Aspartate 1-decarboxylase is a bacterial enzyme that makes β-alanine, a precursor of pantothenate. The site considered here lay mostly across its β-strands, bordered by loops and helical residues.

The target sequence was: MMEIMLKAKIHMATVTEKEIEYEGSIGIDEELLELSGIKINEMVLISDVNNGNRFITYVIPEPRGSRKISLNGAAARLVEKGDKIIIMAFGLYSKDEYKSPKILIMNSDNTVKEIR

The starting binder, a 72-residue helical miniprotein, was: GEEEEEKEETKEVIKQFAKILFRMIAKESKEEAQNFKEQLEEDLEAAKDIEELKLVYEAFREAIAEVMAELQ

Computed backbone of the complex, before any changes:
């Protein structure tokens, strides 16, 4: 039986940039993409902890080690710099494929505090 | 058989998840939500096995993300 399961979560990332005139996307430090398994162009659901906004966008890379989390295009109006966000990706899995989600617990400087 | 049952169950799982996404899309555009719903249902019915259903789901996710990124 196939089920939709949490694939990955980046918990309490801090928005560092917003670019309203750029194409809609979320830019994520490539190191965080590598650690979480979230792919470039992957759909992610975003929850902004500070204002309660929830939205969907796709992932583009930011320079590895930059600690950047950017909200671009229309999504930029849904957040403010300094906001805490939860970034979630969901996959379709069989029972035999699914192990556990990869969860990054973030420090406020966008370094990783813990990986689950 | 059991493979056909698993395929039908998987279609239902995808449809149920998609309803959540359609509600989010519909807040921005009811027309786009309806277009995605119709396309997804067509693609799910055309899928011949579980592997094709996974590809339908993945393509559907990517298409929604791209459209929503421009609408929001």
């Amino acid at each position: 039986m196939m089920e939709i399961m949490l694939k990955a979560k980046i918990h309490m990332a801090t928005v560092t940039e917003k670019e309203i005139e750029y194409e809609g996307s979320i830019g994520i430090d490539e190191e965080l993409l590598e650690l979480s398994g979230i792919k470039i162009n992957e759909m992610v659901l975003i929850s902004d902890v500070n204002n309660g906004n929830r939205f969907i966008t796709y992932v583009i890379p930011e320079p590895r080690g930059s600690r950047k989390i950017s909200l671009n295009g229309a999504a930029a109006r849904l957040v403010e710099k300094g906001d805490k966000i939860i970034i979630m990706a969901f996959g379709l899995y069989s029972k035999d494929e699914y192990k556990s989600p990869k969860i990054l617990i973030m420090n406020s400087d966008n370094t990783v505090k813990e990986i689950r | 058989g059991e493979e056909e049952e698993e395929k039908e169950e998987t279609k239902e799982v995808i449809k149920q998840f998609a309803k959540i996404l359609f509600r989010m899309i519909a807040k921005e555009s009811k027309e786009e939500a309806q277009n995605f719903k119709e396309q997804l249902e067509e693609d799910l019915e055309a899928a011949k096995d579980i592997e094709e259903l996974k590809l339908v789901y993945e393509a559907f996710r990517e298409a929604i993300a791209e459209v929503m990124a421009e609408l929001q």

Its first and third helices faced the target, and every mutation was made in the binder. All structures, and all verdicts on whether binding rose, fell or held steady, came from computation rather than experiment.

Round 1 tested E6→V + M24→V, and predicted binding was weaker. In helix 1, E6 had hydrogen-bonded to the backbone of target M1, while M24 had packed against target F55 and I56. Valine has no polar group and a shorter reach, but the complex could not be modelled reliably, so neither mutation could be singled out.

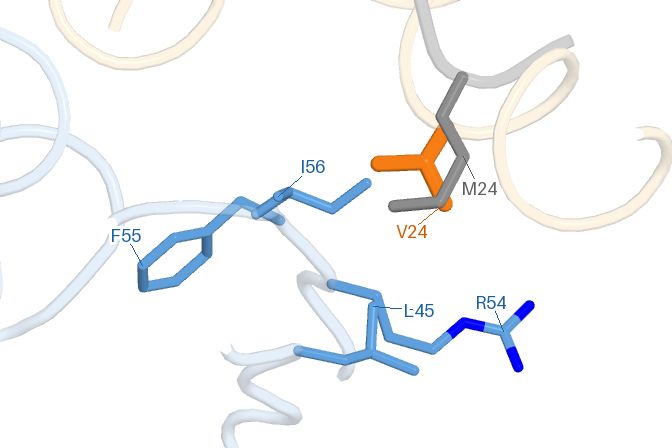
M24→V is shown near target L45, R54, F55 and I56, with the old side chain gray, the new one orange and target residues blue. Here and below, any dashes link polar atoms that lie close in one sampled model; a bond that most other predictions lack is treated as absent in the text.

In round 2, K54→Q left predicted affinity essentially unchanged. This helix 3 lysine had lain against target M2 and L92 and formed a salt bridge with target E97. Glutamine kept only the L92 contact, suggesting that the salt bridge contributed little. The starting design remained the current lead.

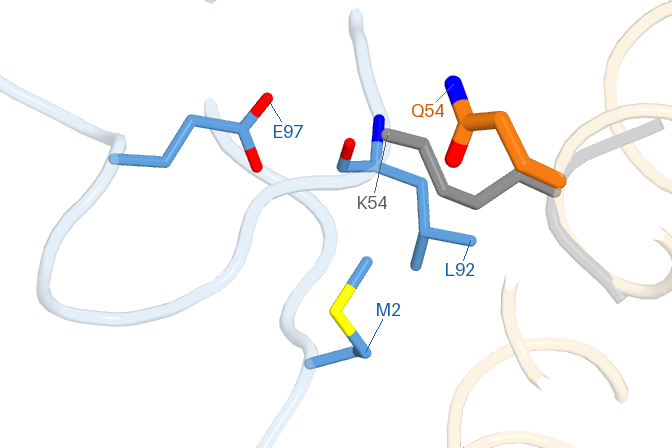
K54→Q is shown with target M2, L92 and E97.

With T10→I + M68→D in round 3, predicted affinity decreased. T10 had rested on target M2, and M68 on target I56. A short, charged aspartate could be costly beside a hydrophobic side chain, although no dependable pose emerged and isoleucine might equally have been responsible.

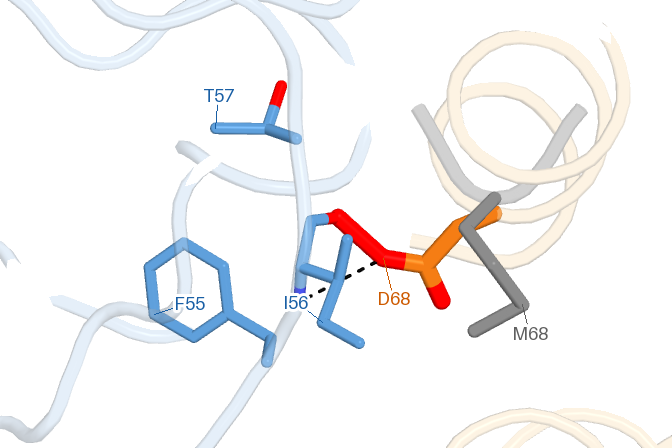
M68→D is shown with target F55, I56 and T57.

Round 4 combined R61→Q + M68→E, with no appreciable change in predicted binding. Glutamine lost the salt bridge to target E42 but still touched target M43 and hydrogen-bonded to the backbone of target F90. Glutamate still reached target I56, so an acid could be accommodated at position 68, at least in this pairing. Neither mutation was kept.

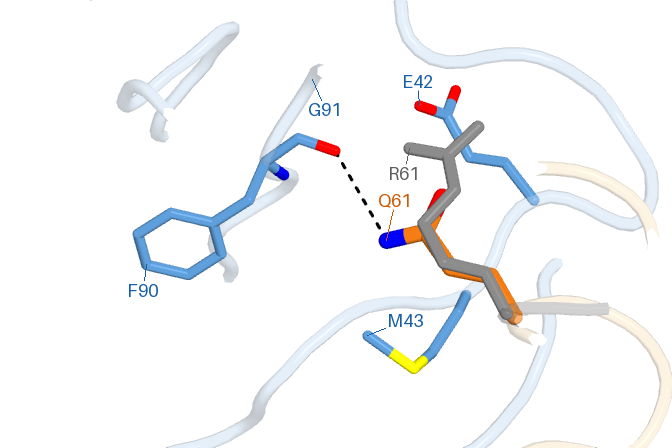
R61→Q is shown with target E42, M43, F90 and G91.

The round 5 variant, I14→L + M24→G, was predicted to bind more weakly. I14 had packed against target L92, and M24 against target F55 and I56. Glycine removes a side chain and tends to destabilize helices, making it a plausible cause, but the pose was too uncertain to tell.

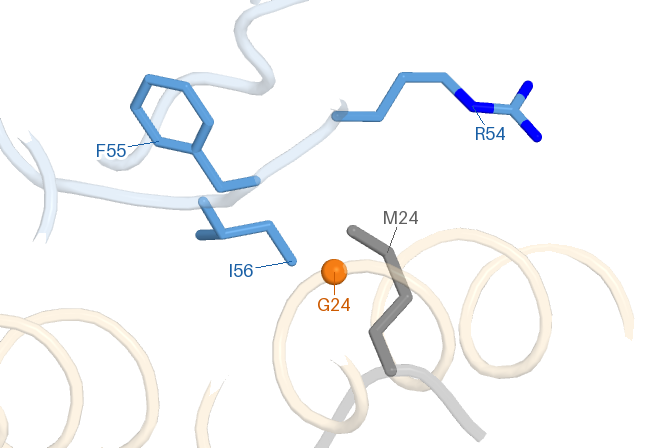
M24→G is shown with target R54, F55 and I56.

Round 6 introduced Y57→F, and predicted affinity increased. The helix 3 tyrosine had contacted target I4, G91 and L92 and hydrogen-bonded to the backbone of target F90. Phenylalanine retained I4 and L92 without that bond, while binder K54 lost touch with L92. Perhaps the bond had not repaid the cost of stripping water from a hydroxyl in such nonpolar surroundings. This variant became the current lead.

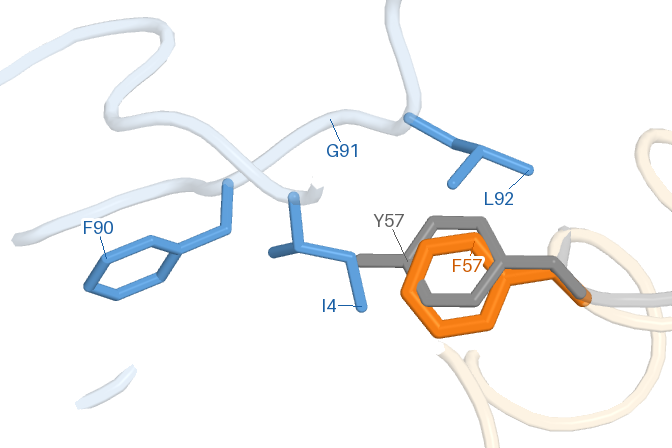
Y57→F is shown with target I4, F90, G91 and L92.

In round 7, M68→A gave stronger predicted binding and was carried forward. Alanine still touched target I56. Binder M24 gained target L45, and the terminal Q72 gained target A74 and L78, although binder I64 and A65 lost their packing on target I56 and Y58, respectively. The small, helix-favoring residue may have let this end of the binder settle into a better fit.

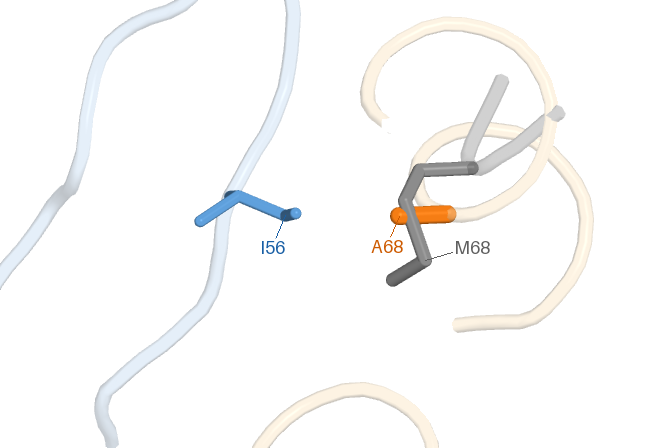
M68→A is shown with target I56.

Predicted affinity decreased with L21→M in round 8. Both side chains reached from helix 1 to target M43 and I56. Elsewhere, binder F57 gained target G91, and binder E70 lost a hydrogen bond to the backbone of target G24. These shifts offered no clear explanation, though flexible methionine may cost more to hold in place than leucine.

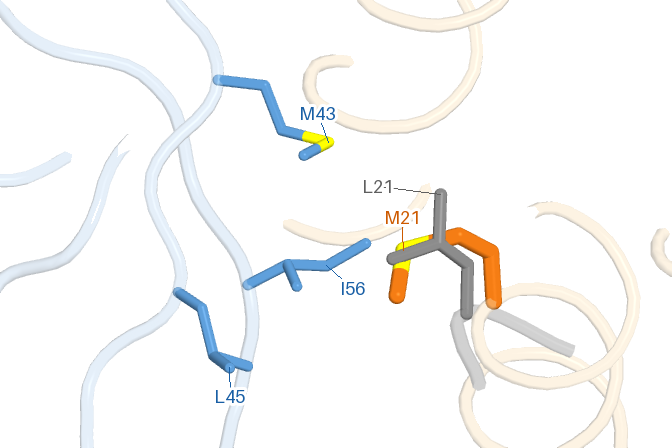
L21→M is shown with target M43, L45 and I56.

Round 9 tested Q72→R, which was predicted to bind about as well as the current lead and was not adopted. Glutamine had packed against target F55, A74 and L78 and hydrogen-bonded to the backbone of target I56, whereas arginine only grazed A74. Binder L21 gained target L45, while binder K27 approached the similarly charged target R54. Either the terminal contacts mattered little or the new packing offset their loss.

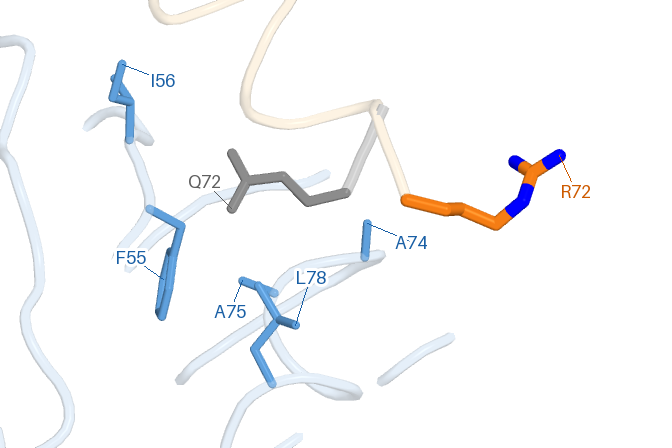
Q72→R is shown with target F55, I56, A74, A75 and L78.

For V13→W + I64→W in round 10, predicted binding was much weaker. V13 had fitted against target E3 and I4, but tryptophan met target M1 instead. Position 64 remained only lightly engaged, and binder Q72 lost target L78. Despite new contacts from binder E9 and T10 to the target's N-terminus, one or both bulky rings probably disturbed the fit.

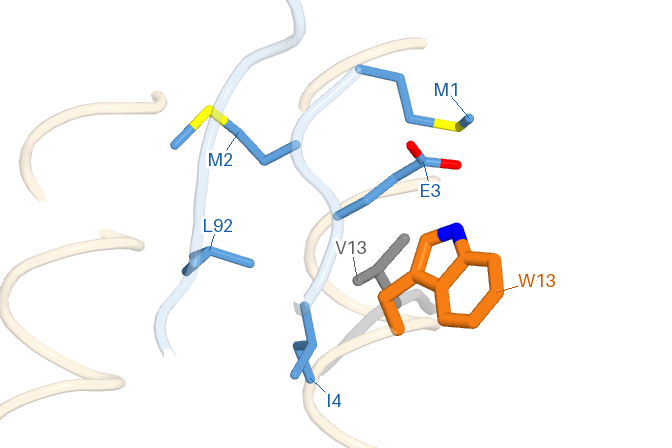
V13→W is shown with target M1, M2, E3, I4 and L92.

The round 11 mutation, R61→K, increased predicted affinity and joined the current lead. By then, arginine no longer formed its salt bridge with target E42. Lysine preserved the packing on target M43 and the hydrogen bond to the backbone of target F90, and binder T10 gained target L92. The slimmer side chain may have fitted more easily, although the contacts at position 61 did not reveal why.

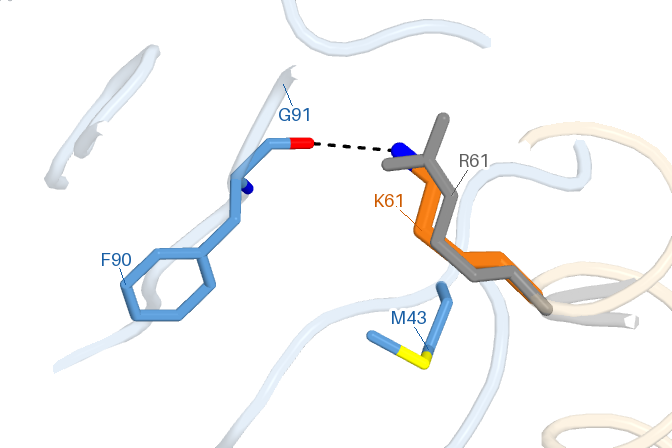
R61→K is shown with target M43, F90 and G91.

In round 12, F17→E + K54→Y sharply decreased predicted affinity. F17 had spanned target I4, M43 and F90, of which glutamate kept only I4. Tyrosine exchanged lysine's contacts with target M2 and E97 for target L92, and binder T10, F57 and Q72 also lost packing. Replacing an aromatic ring with a charge in a hydrophobic patch was the likelier cause, though it was not tested alone.

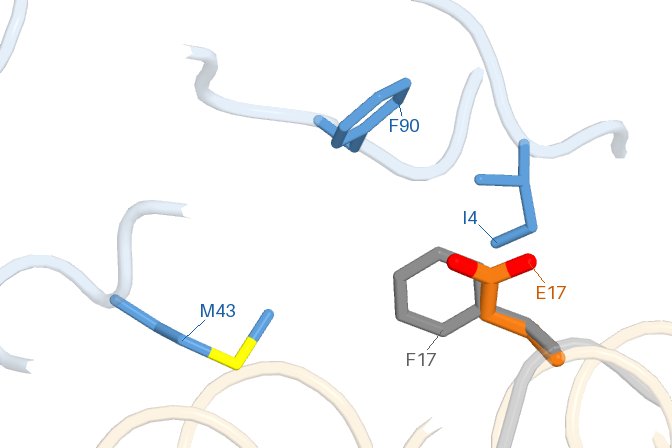
F17→E is shown with target I4, M43 and F90.

Round 13 paired T10→S + M24→R, and the variant was predicted to bind far more weakly. Serine kept target M2 but lost target L92. Arginine gave up methionine's packing on target L45, F55 and I56 for a hydrogen bond to the backbone of target R54. Binder F17, L21 and Q72 lost contacts too, and binder E58 neared the similarly charged target E42. Together the mutations appeared to loosen the hydrophobic interface.

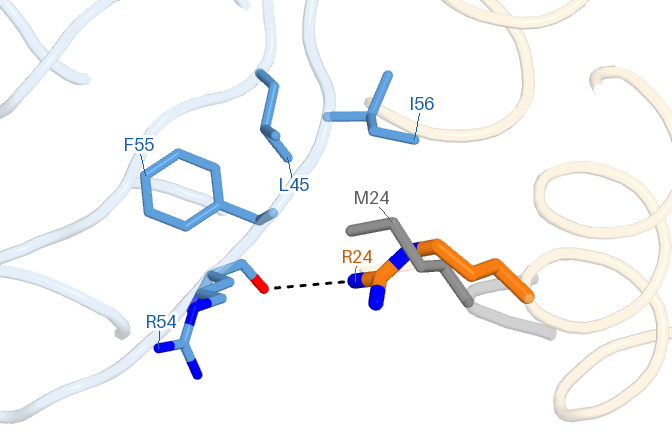
M24→R is shown with target L45, R54, F55 and I56.

Predicted binding was stronger with M24→I + E31→Q in round 14, and both were kept. Isoleucine held target F55 and I56, losing L45, while binder I25 gained I56. Position 31, in helix 2, had no persistent target contact before or after. A less flexible hydrophobic residue at position 24 may have helped, but removing the charge at position 31 could also have contributed.

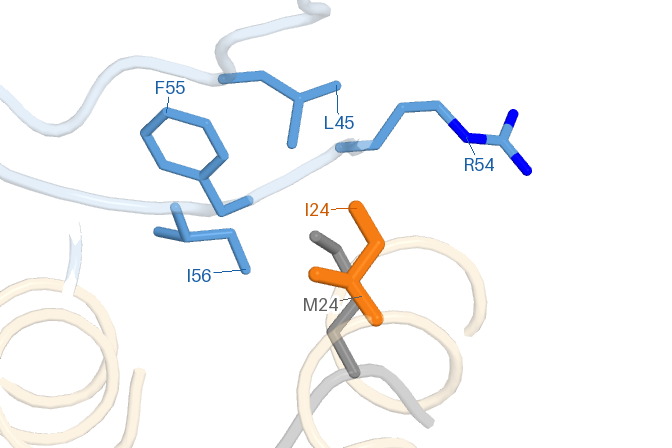
M24→I is shown with target L45, R54, F55 and I56.

Round 15 tested Q16→R + E28→L, and predicted affinity decreased. Neither residue at position 16 engaged the target steadily. E28, in helix 1, had formed a salt bridge with target R77, which leucine could not replace. That loss was a plausible cause, although binder K54 and A69 also parted from target M2 and T57, respectively.

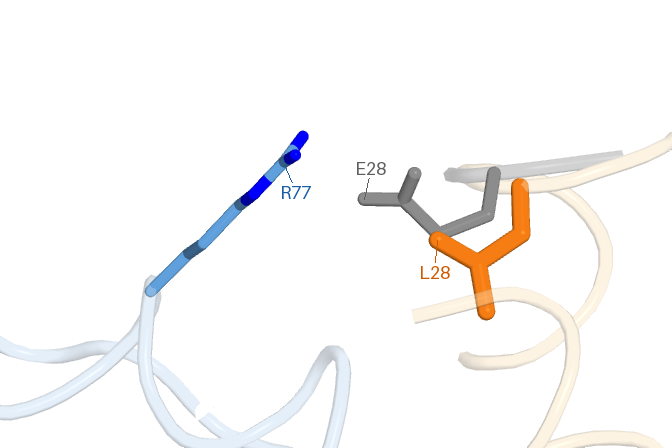
E28→L is shown with target R77.

In round 16, L71→Q was predicted to bind more weakly. The helix 3 leucine had only brushed target A74 and R77, and glutamine brushed just A74. Binder E70 moved near target E23, so repulsion between the acids may have contributed, but such marginal contacts left the cause uncertain.

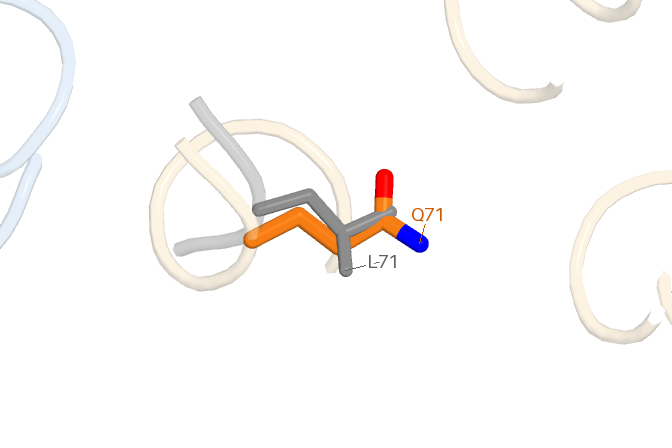
L71→Q is shown, with no target residue near enough to be drawn.

With I20→E + L21→M in round 17, predicted binding was weaker. Position 20 had no lasting target contact in either form, and methionine again met target M43 and I56. However, binder I25 lost target I56, and binder A69 lost target T57. The result agreed with round 8, though a contribution from glutamate could not be excluded.

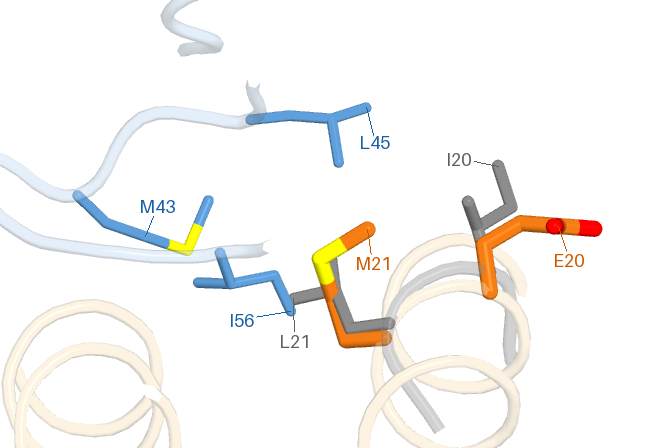
L21→M and I20→E are shown with target M43, L45 and I56.

Round 18 combined E6→R + L21→Y, and predicted affinity decreased greatly. E6 had by then only skimmed target M1 and M2, whereas L21 packed against target M43 and I56. A large phenolic ring might not have fitted there, but no trustworthy pose was obtained, and the charge reversal could also have mattered.

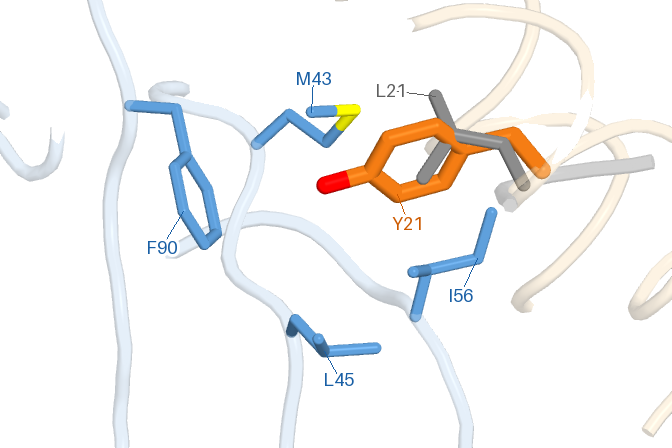
L21→Y is shown with target M43, L45, I56 and F90.

The best design was therefore that of round 14, carrying M24→I + E31→Q + Y57→F + R61→K + M68→A. Its interface was modelled with confidence, and it was predicted to bind far more tightly than the starting design.

Its sequence was: GEEEEEKEETKEVIKQFAKILFRIIAKESKQEAQNFKEQLEEDLEAAKDIEELKLVFEAFKEAIAEVAAELQ

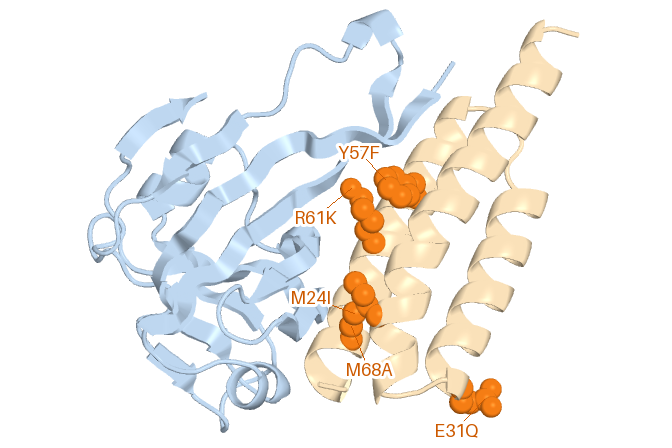
The final complex is shown with the target pale blue, the binder pale orange and the mutated side chains as orange spheres.

Overall, the predictions favored a continuous hydrophobic face. Binder T10, V13, I14, F17 and F57 covered the patch formed by target M2, I4, M43, F90 and L92, with phenylalanine preferred to tyrosine at position 57. Around target I56, they favored leucine at binder position 21, isoleucine at 24 (tested alongside Q31) and a small alanine at 68. The favored polar contacts were a lysine at 61 bonded to the backbone of target F90 and, less certainly, an acid at 28 facing target R77, whereas the side-chain contacts of binder K54 and Q72 appeared more dispensable. The predictions argued against methionine at 21 and glutamine at 71. On the evidence of paired mutations only, they also disfavored charges at 17 and 24, very small residues at 24, and bulky aromatic rings at 13, 21 and 64.